Client: The target is a DUF3231 family protein from Bacillota, possibly a single domain of it: MNIYEVIHDVFEPFLDGEKRPLNIMEATNLWFFLAISETTMRNEEIAHNLAQNQELKQKLWDVKVSVHQPIAKEIQDFLLAEKVPLPKGTPPRPFGDFPLIPDGAKLNDEEIANLMSFNLLLGINYATRGLTESIRADVGLIFFKIIVRKTIFGATVKKLMDERGWLHAPPIYKS

The starting design is a 77-residue minibinder: MSDEDKEKEKLLESLFAAVLATLFAVVNNPDSGDIDDSYGFFYETMYDELSGIRDEFGLSDDDVEDIAEFFYNLLFN

Backbone model:
């Protein structure tokens, strides 16, 4: 038994593009997910400028460069190969000077961490829609990988939030 | 179903079980630090899970490494 050939045969439909064109839902879900990912990275840059805790700043950098950028790159390359026009991107934000930011425009570290955690939840939920509406196996794999990556990263964020006392835990049920 | 088809199906079931166990372990043992440590933990855990089925399917050390690298790259690259 050739192990590589066994694995490759199972995953080939998920890895290679089919000749079937994207349907309207598949193209829309990929296009919209890419557009949202661009906006999210701009918000992570803003949050990185506002965060004071160095571990949180590192998390904000990591979610941008290790989660959102690879996801956006994969979707971008897929849409270009399928000849789907890309959504308009926006330029990265420069690093900011925290003391120059007005107090009313600042979020504290707890607020930033909870917003990041919530945005990961929303991204997982939307990727789940993308997965369930996919007919092409290669499109489904893209969204499945997004769910996996965001779930793993989200667990690391929840661990940090618990360690720092930023986690909004519901009260213990007592009956 | 041929004997070869049955053995292939058994192997695939064991591989998917190993991937699932690995993903579950990574999600339930997060590191608050560098995300690359979580990715490394995936690889090491996947290797350990595959080593547990090595003799049943006649997997060499190179087979275990190739399979673990395949799933790592599939999910994270």

What is the site like?

Consultant: It is helical and largely hydrophobic. The binder's first and third helices cover target Ile3, Ile7 and Phe11 and reach Val148 and Ile152, while a binder loop meets target Lys59, Lys159 and Glu163. Every structure and statement about binding here comes from computation, not measurement.

Client: The first trial changes the binder's last residue, Asn77, to Glu. What happens?

Consultant: Affinity is expected to stay about the same, so we keep the starting design. Both residues hydrogen-bond to target Arg149 through the backbone, which may explain why the side chain matters little.

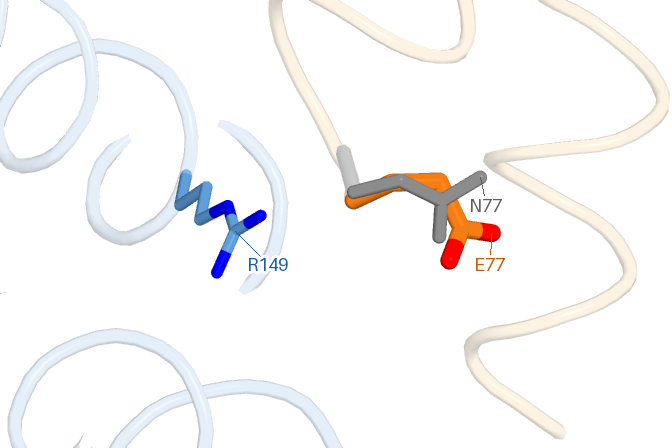
Asn77 to Glu beside target Arg149, with the old side chain gray, the new one orange and target residues blue. Dashes in these pictures mark polar contacts in a single prediction; some don't hold up in repeat predictions, and the text doesn't count them.

Client: What about Ile35 to Gln with Phe70 to Met?

Consultant: The pair is expected to reduce affinity sharply, and no reliable complex emerges. In the second helix, Ile35 lies against target Asp62 and Phe153; in the third, Phe70 covers target Ile7, Phe11 and Leu15. Losing either the branched hydrocarbon or the broad ring could be costly.

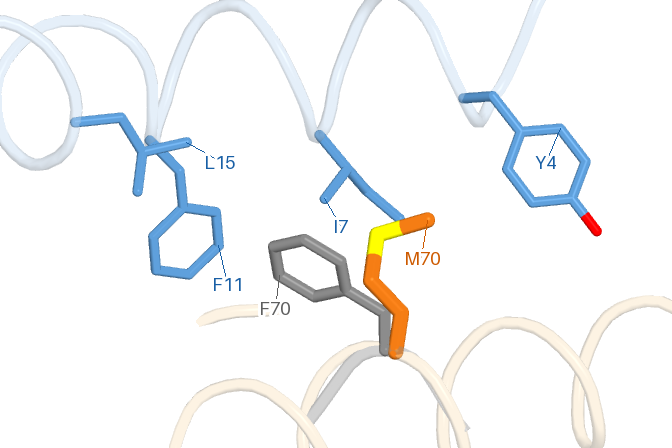
Phe70 to Met, with target Tyr4, Ile7, Phe11 and Leu15.

Client: And Ile67 to Leu with Phe76 to Leu, both in the third helix?

Consultant: Together they are expected to enhance affinity, making this the best design so far. Leu67 still touches target Ile3 and Ile7. Leu76 keeps the backbone bond to target Arg149 but loses Ile152. Elsewhere, binder Lys8 gains a salt bridge to target Asp9, and binder Asp66 a hydrogen bond to target Tyr4. A small repositioning may help, but neither substitution can be credited alone.

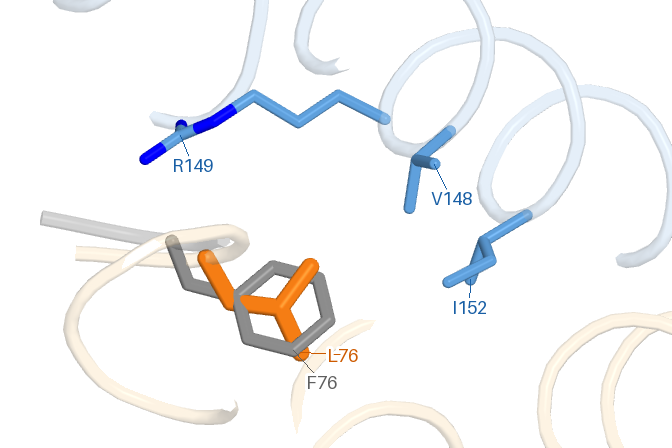
Phe76 to Leu, with target Val148, Arg149 and Ile152.

Client: Suppose Phe16 goes to Gln and Leu76 to Phe.

Consultant: That is expected to reduce affinity, so neither is kept. Phe76 gains target Val148 and Ile152, but in the first helix, Gln16 makes no lasting contact where the ring met target Phe11. Losing that aromatic packing plausibly outweighs the gain.

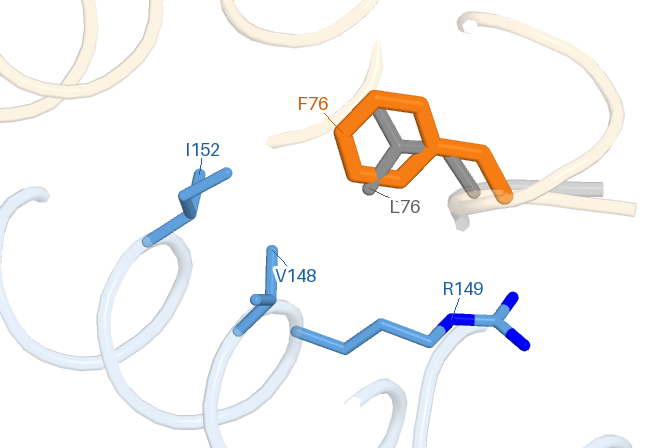
Leu76 to Phe, with target Val148, Arg149 and Ile152.

Client: How does Leu23 to Asn fare, in the first helix?

Consultant: It is expected to enhance affinity, and it joins the best design so far. Leucine rests on target Val148 and Ile152, whereas asparagine hydrogen-bonds to target Thr151. Binder Phe16 also gains target Phe144, and binder Val27 gains target Ile152. The small amide seems to suit the threonine hydroxyl while letting the helix settle closer.

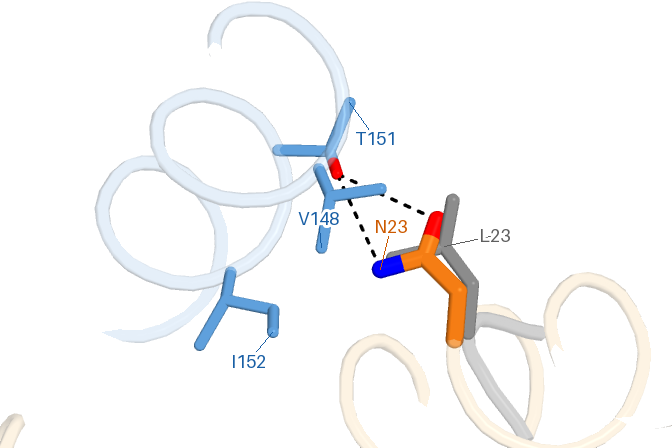
Leu23 to Asn, with target Val148, Thr151 and Ile152.

Client: And Leu11 to Tyr, in the same helix?

Consultant: This substitution is expected to reduce affinity greatly. Leucine only grazes target Val6 and Val10. Tyrosine packs against target Met1 and Val6, while binder Lys8 loses target Val10. The ring may disturb the fit, though these contacts hardly explain so large a loss.

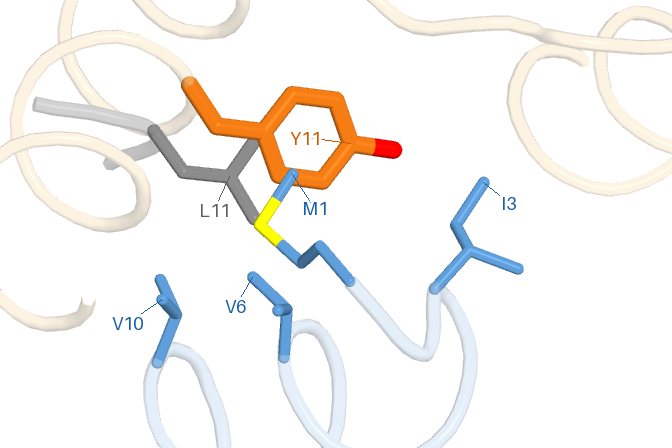
Leu11 to Tyr, with target Met1, Ile3, Val6 and Val10.

Client: What of Val27 to Ser with Leu59 to Ile?

Consultant: They are expected to reduce affinity severely, leaving the binder's placement uncertain. Val27, in the first helix, covers target Thr151 and Ile152, and serine offers less nonpolar surface. Binder Leu59, in a loop, just brushes target Met1 and Ile3, though different branching there could affect the fold.

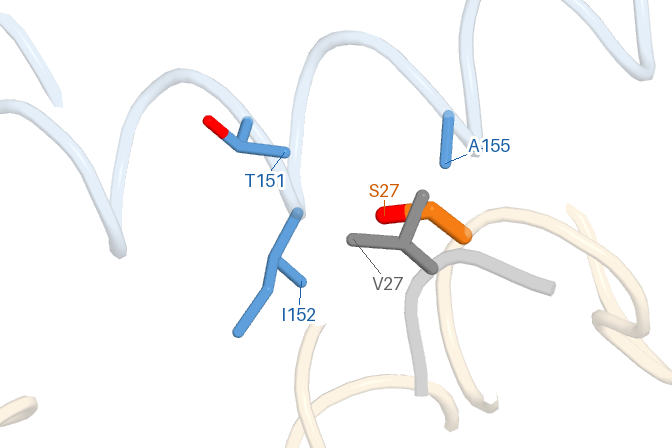
Val27 to Ser, with target Thr151, Ile152 and Ala155.

Client: Next is Asn23 to Phe with Asp31 to Glu.

Consultant: This trial is expected to reduce affinity. Phe23 spreads over target Val148, Thr151 and Ile152 but gives up the hydrogen bond, and in the loop, Glu31 loses aspartate's backbone bond to target Lys159. Either loss could matter, though the result fits a preference for asparagine over larger hydrophobic residues at 23.

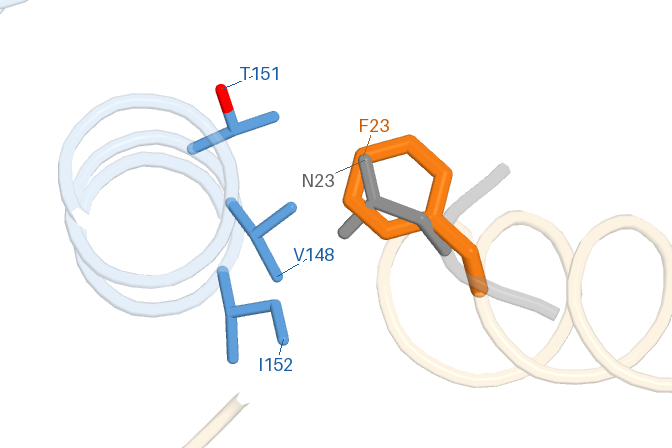
Asn23 to Phe, with target Val148, Thr151 and Ile152.

Client: What does Leu76 to Asn do?

Consultant: It is expected to reduce affinity steeply, with no dependable binding arrangement. Leucine only skims target Val148, Arg149 and Ile152, yet hydrophobic character apparently matters here, perhaps also for holding the third helix in shape.

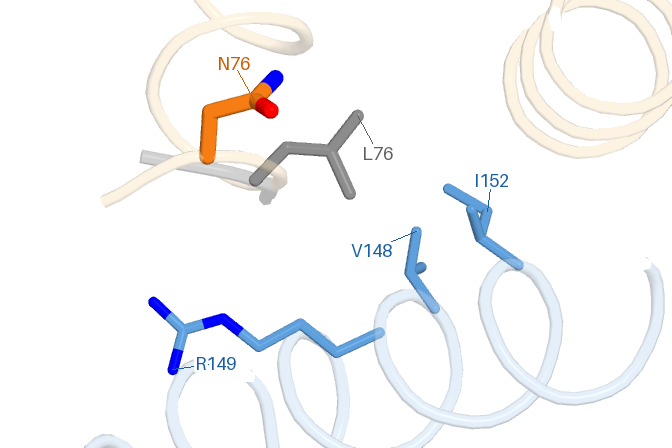
Leu76 to Asn, with target Val148, Arg149 and Ile152.

Client: And Asp66 to Ile with Leu76 to Phe?

Consultant: These are expected to enhance affinity, and both enter the best design so far. In the third helix, Asp66 touches target Tyr4, while isoleucine covers Ile3 too. Phe76 packs against target Val148, Arg149 and Ile152, with a backbone bond to Arg149. Both plausibly improve hydrophobic coverage, but their shares cannot be separated.

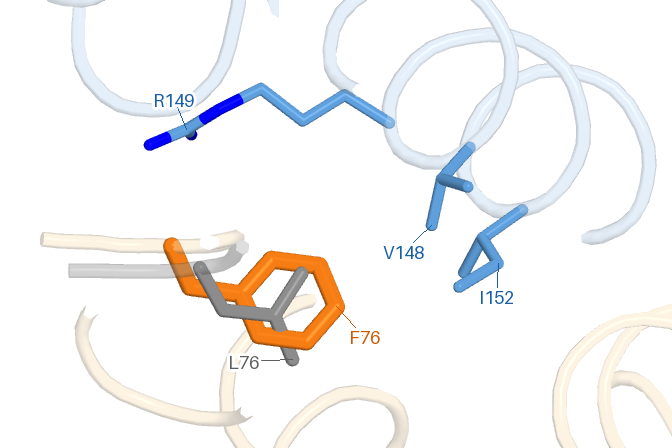
Leu76 to Phe, with target Val148, Arg149 and Ile152.

Client: How about Asp31 to Tyr with Ile66 to Phe?

Consultant: The combination is expected to reduce affinity. Residue 31 stays at the fringe of target Lys59, Thr156 and Lys159. Phe66 adds target Ile7, but binder Leu15 loses target Phe11 and binder Leu74 loses target Lys145. The extra bulk may unsettle packing elsewhere.

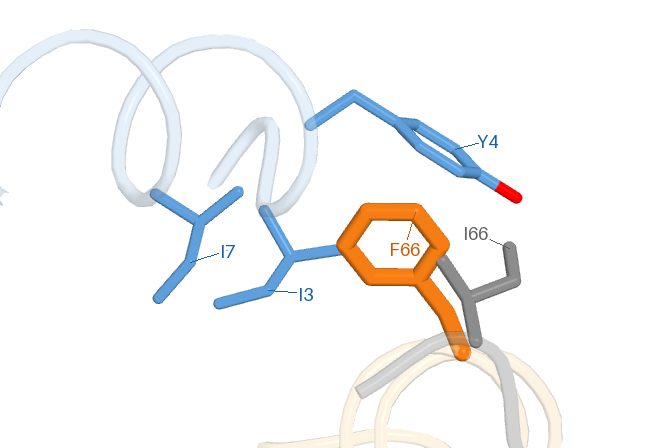
Ile66 to Phe, with target Ile3, Tyr4 and Ile7.

Client: Then Leu12 to Ile with Ser32 to Tyr?

Consultant: By a wide margin, they are expected to reduce affinity. Leu12, in the first helix, reaches target Val10, Phe11 and Phe14; isoleucine keeps only Val10. In the loop, Ser32 hydrogen-bonds to target Glu163 and, through its backbone, Lys59. Tyrosine loses those bonds, perhaps because it is too large for the space.

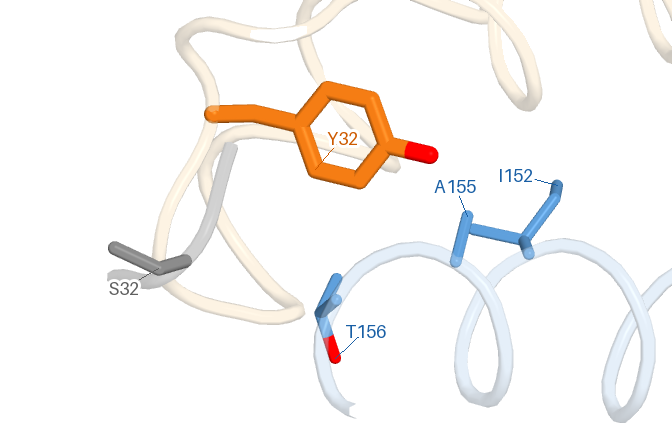
Ser32 to Tyr, with the old binder laid onto the new pose, near target Ile152, Ala155 and Thr156.

Client: What follows from Phe42 to Glu, in the second helix?

Consultant: It is expected to reduce affinity drastically, and no convincing complex forms. Phe42 rests on target Ile152. A carboxylate is probably hard to bury there and may also destabilize the binder's core.

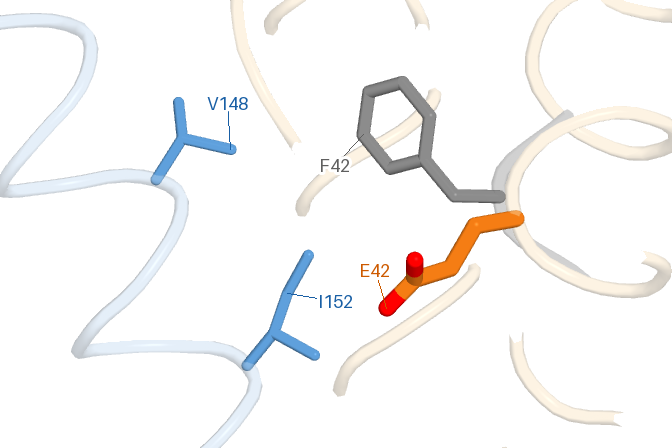
Phe42 to Glu, laid onto the earlier design's pose, with target Val148 and Ile152.

Client: And binder Leu15 to Met with Asp34 to Gln?

Consultant: This pair is expected to reduce affinity substantially. In the first helix, methionine keeps leucine's contact with target Phe11. Gln34 removes a like-charge pairing with target Asp62, which sounds helpful, but neighboring binder Ser32 loses target Lys59, Lys159 and Leu160. Aspartate may help shape this loop, although methionine could also be responsible.

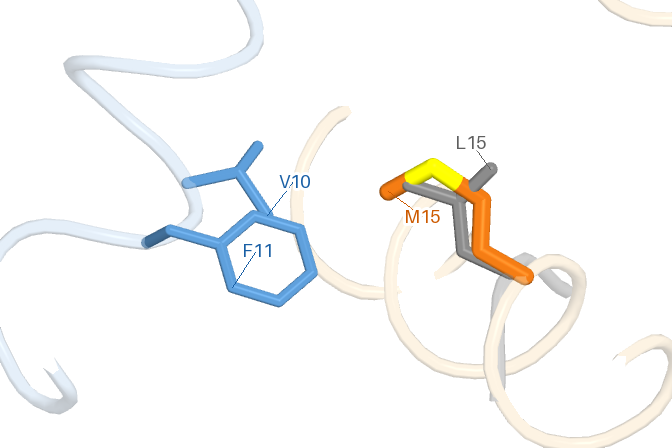
Leu15 to Met, with target Val10 and Phe11.

Client: What about Pro30 to Gln with Leu75 to Asp?

Consultant: With no trustworthy pose predicted, they are expected to reduce affinity heavily. Pro30 stiffens the loop and touches target Ala155 and Lys159. Leu75, in the third helix, meets target Lys145 and Val148. Despite that lysine's charge, aspartate is probably a poor replacement for hydrophobic packing, and losing proline could hurt too.

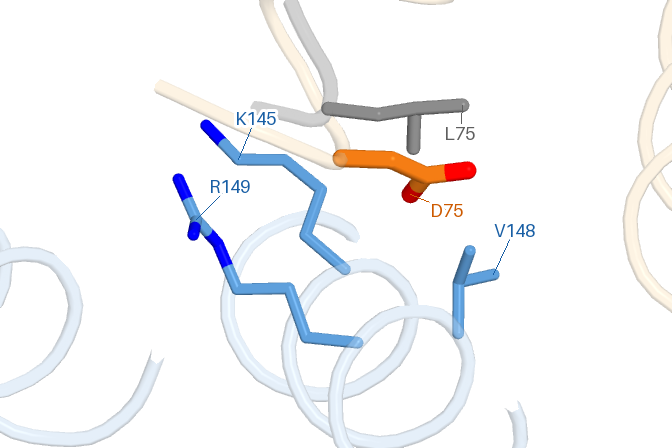
Leu75 to Asp, laid onto the earlier design's pose, with target Lys145, Val148 and Arg149.

Client: And Val26 to Phe with Ile66 to Leu?

Consultant: These are expected to reduce affinity strongly. In the first helix, Phe26 adds target Thr156 to valine's contact with Ile152, but binder Val27 loses Ile152 and binder Asn23 loses target Val148, suggesting crowding. Leu66 keeps target Ile3 but drops Tyr4.

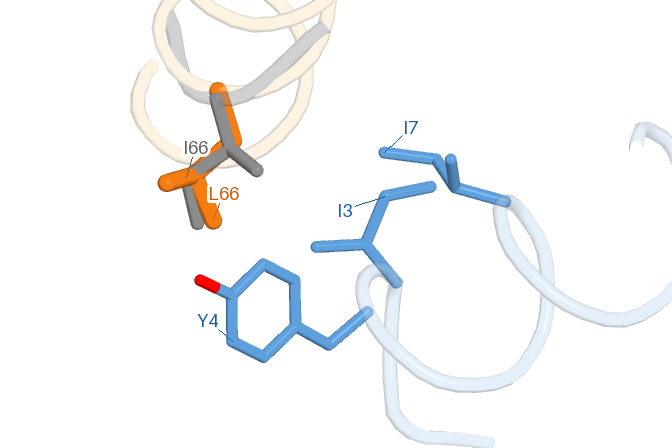
Ile66 to Leu, with target Ile3, Tyr4 and Ile7.

Client: Which design is best overall?

Consultant: The one from the tenth trial, with a confidently modelled interface and much higher predicted affinity than the start. It carries Leu23 to Asn, Asp66 to Ile and Ile67 to Leu, with Phe76 restored.

Its sequence is: MSDEDKEKEKLLESLFAAVLATNFAVVNNPDSGDIDDSYGFFYETMYDELSGIRDEFGLSDDDVEILAEFFYNLLFN

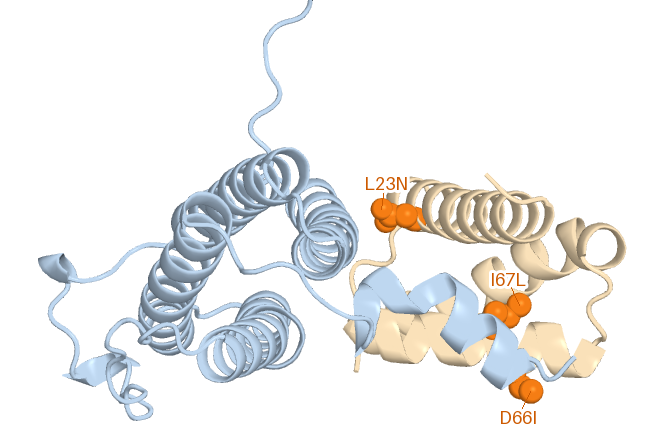
The final complex, with the target pale blue, the binder pale orange and side chains that differ from the start as orange spheres.

Client: So what does this target want from a binder?

Consultant: The predictions favor well-fitted hydrophobic coverage of two patches. Binder Leu12, Leu15, Phe16, Phe70 and Phe71 surround target Phe11, with Ile66 and Leu67 nearby on target Ile3. Binder Val26, Val27, Phe42, Leu75 and Phe76 cover the patch around target Val148 and Ile152. They also favor small polar residues with definite partners: binder Asn23 for target Thr151, and Ser32, in a loop retaining Pro30 and Asp34, for target Glu163.

They disfavor glutamate at binder position 42, asparagine at 76 and tyrosine at 11. Less certainly, since those substitutions come in pairs, they argue against polar residues at 16, 27, 35 and 75, and large rings at 23, 26, 32 and 66, where added bulk tends to cost contacts the design already has.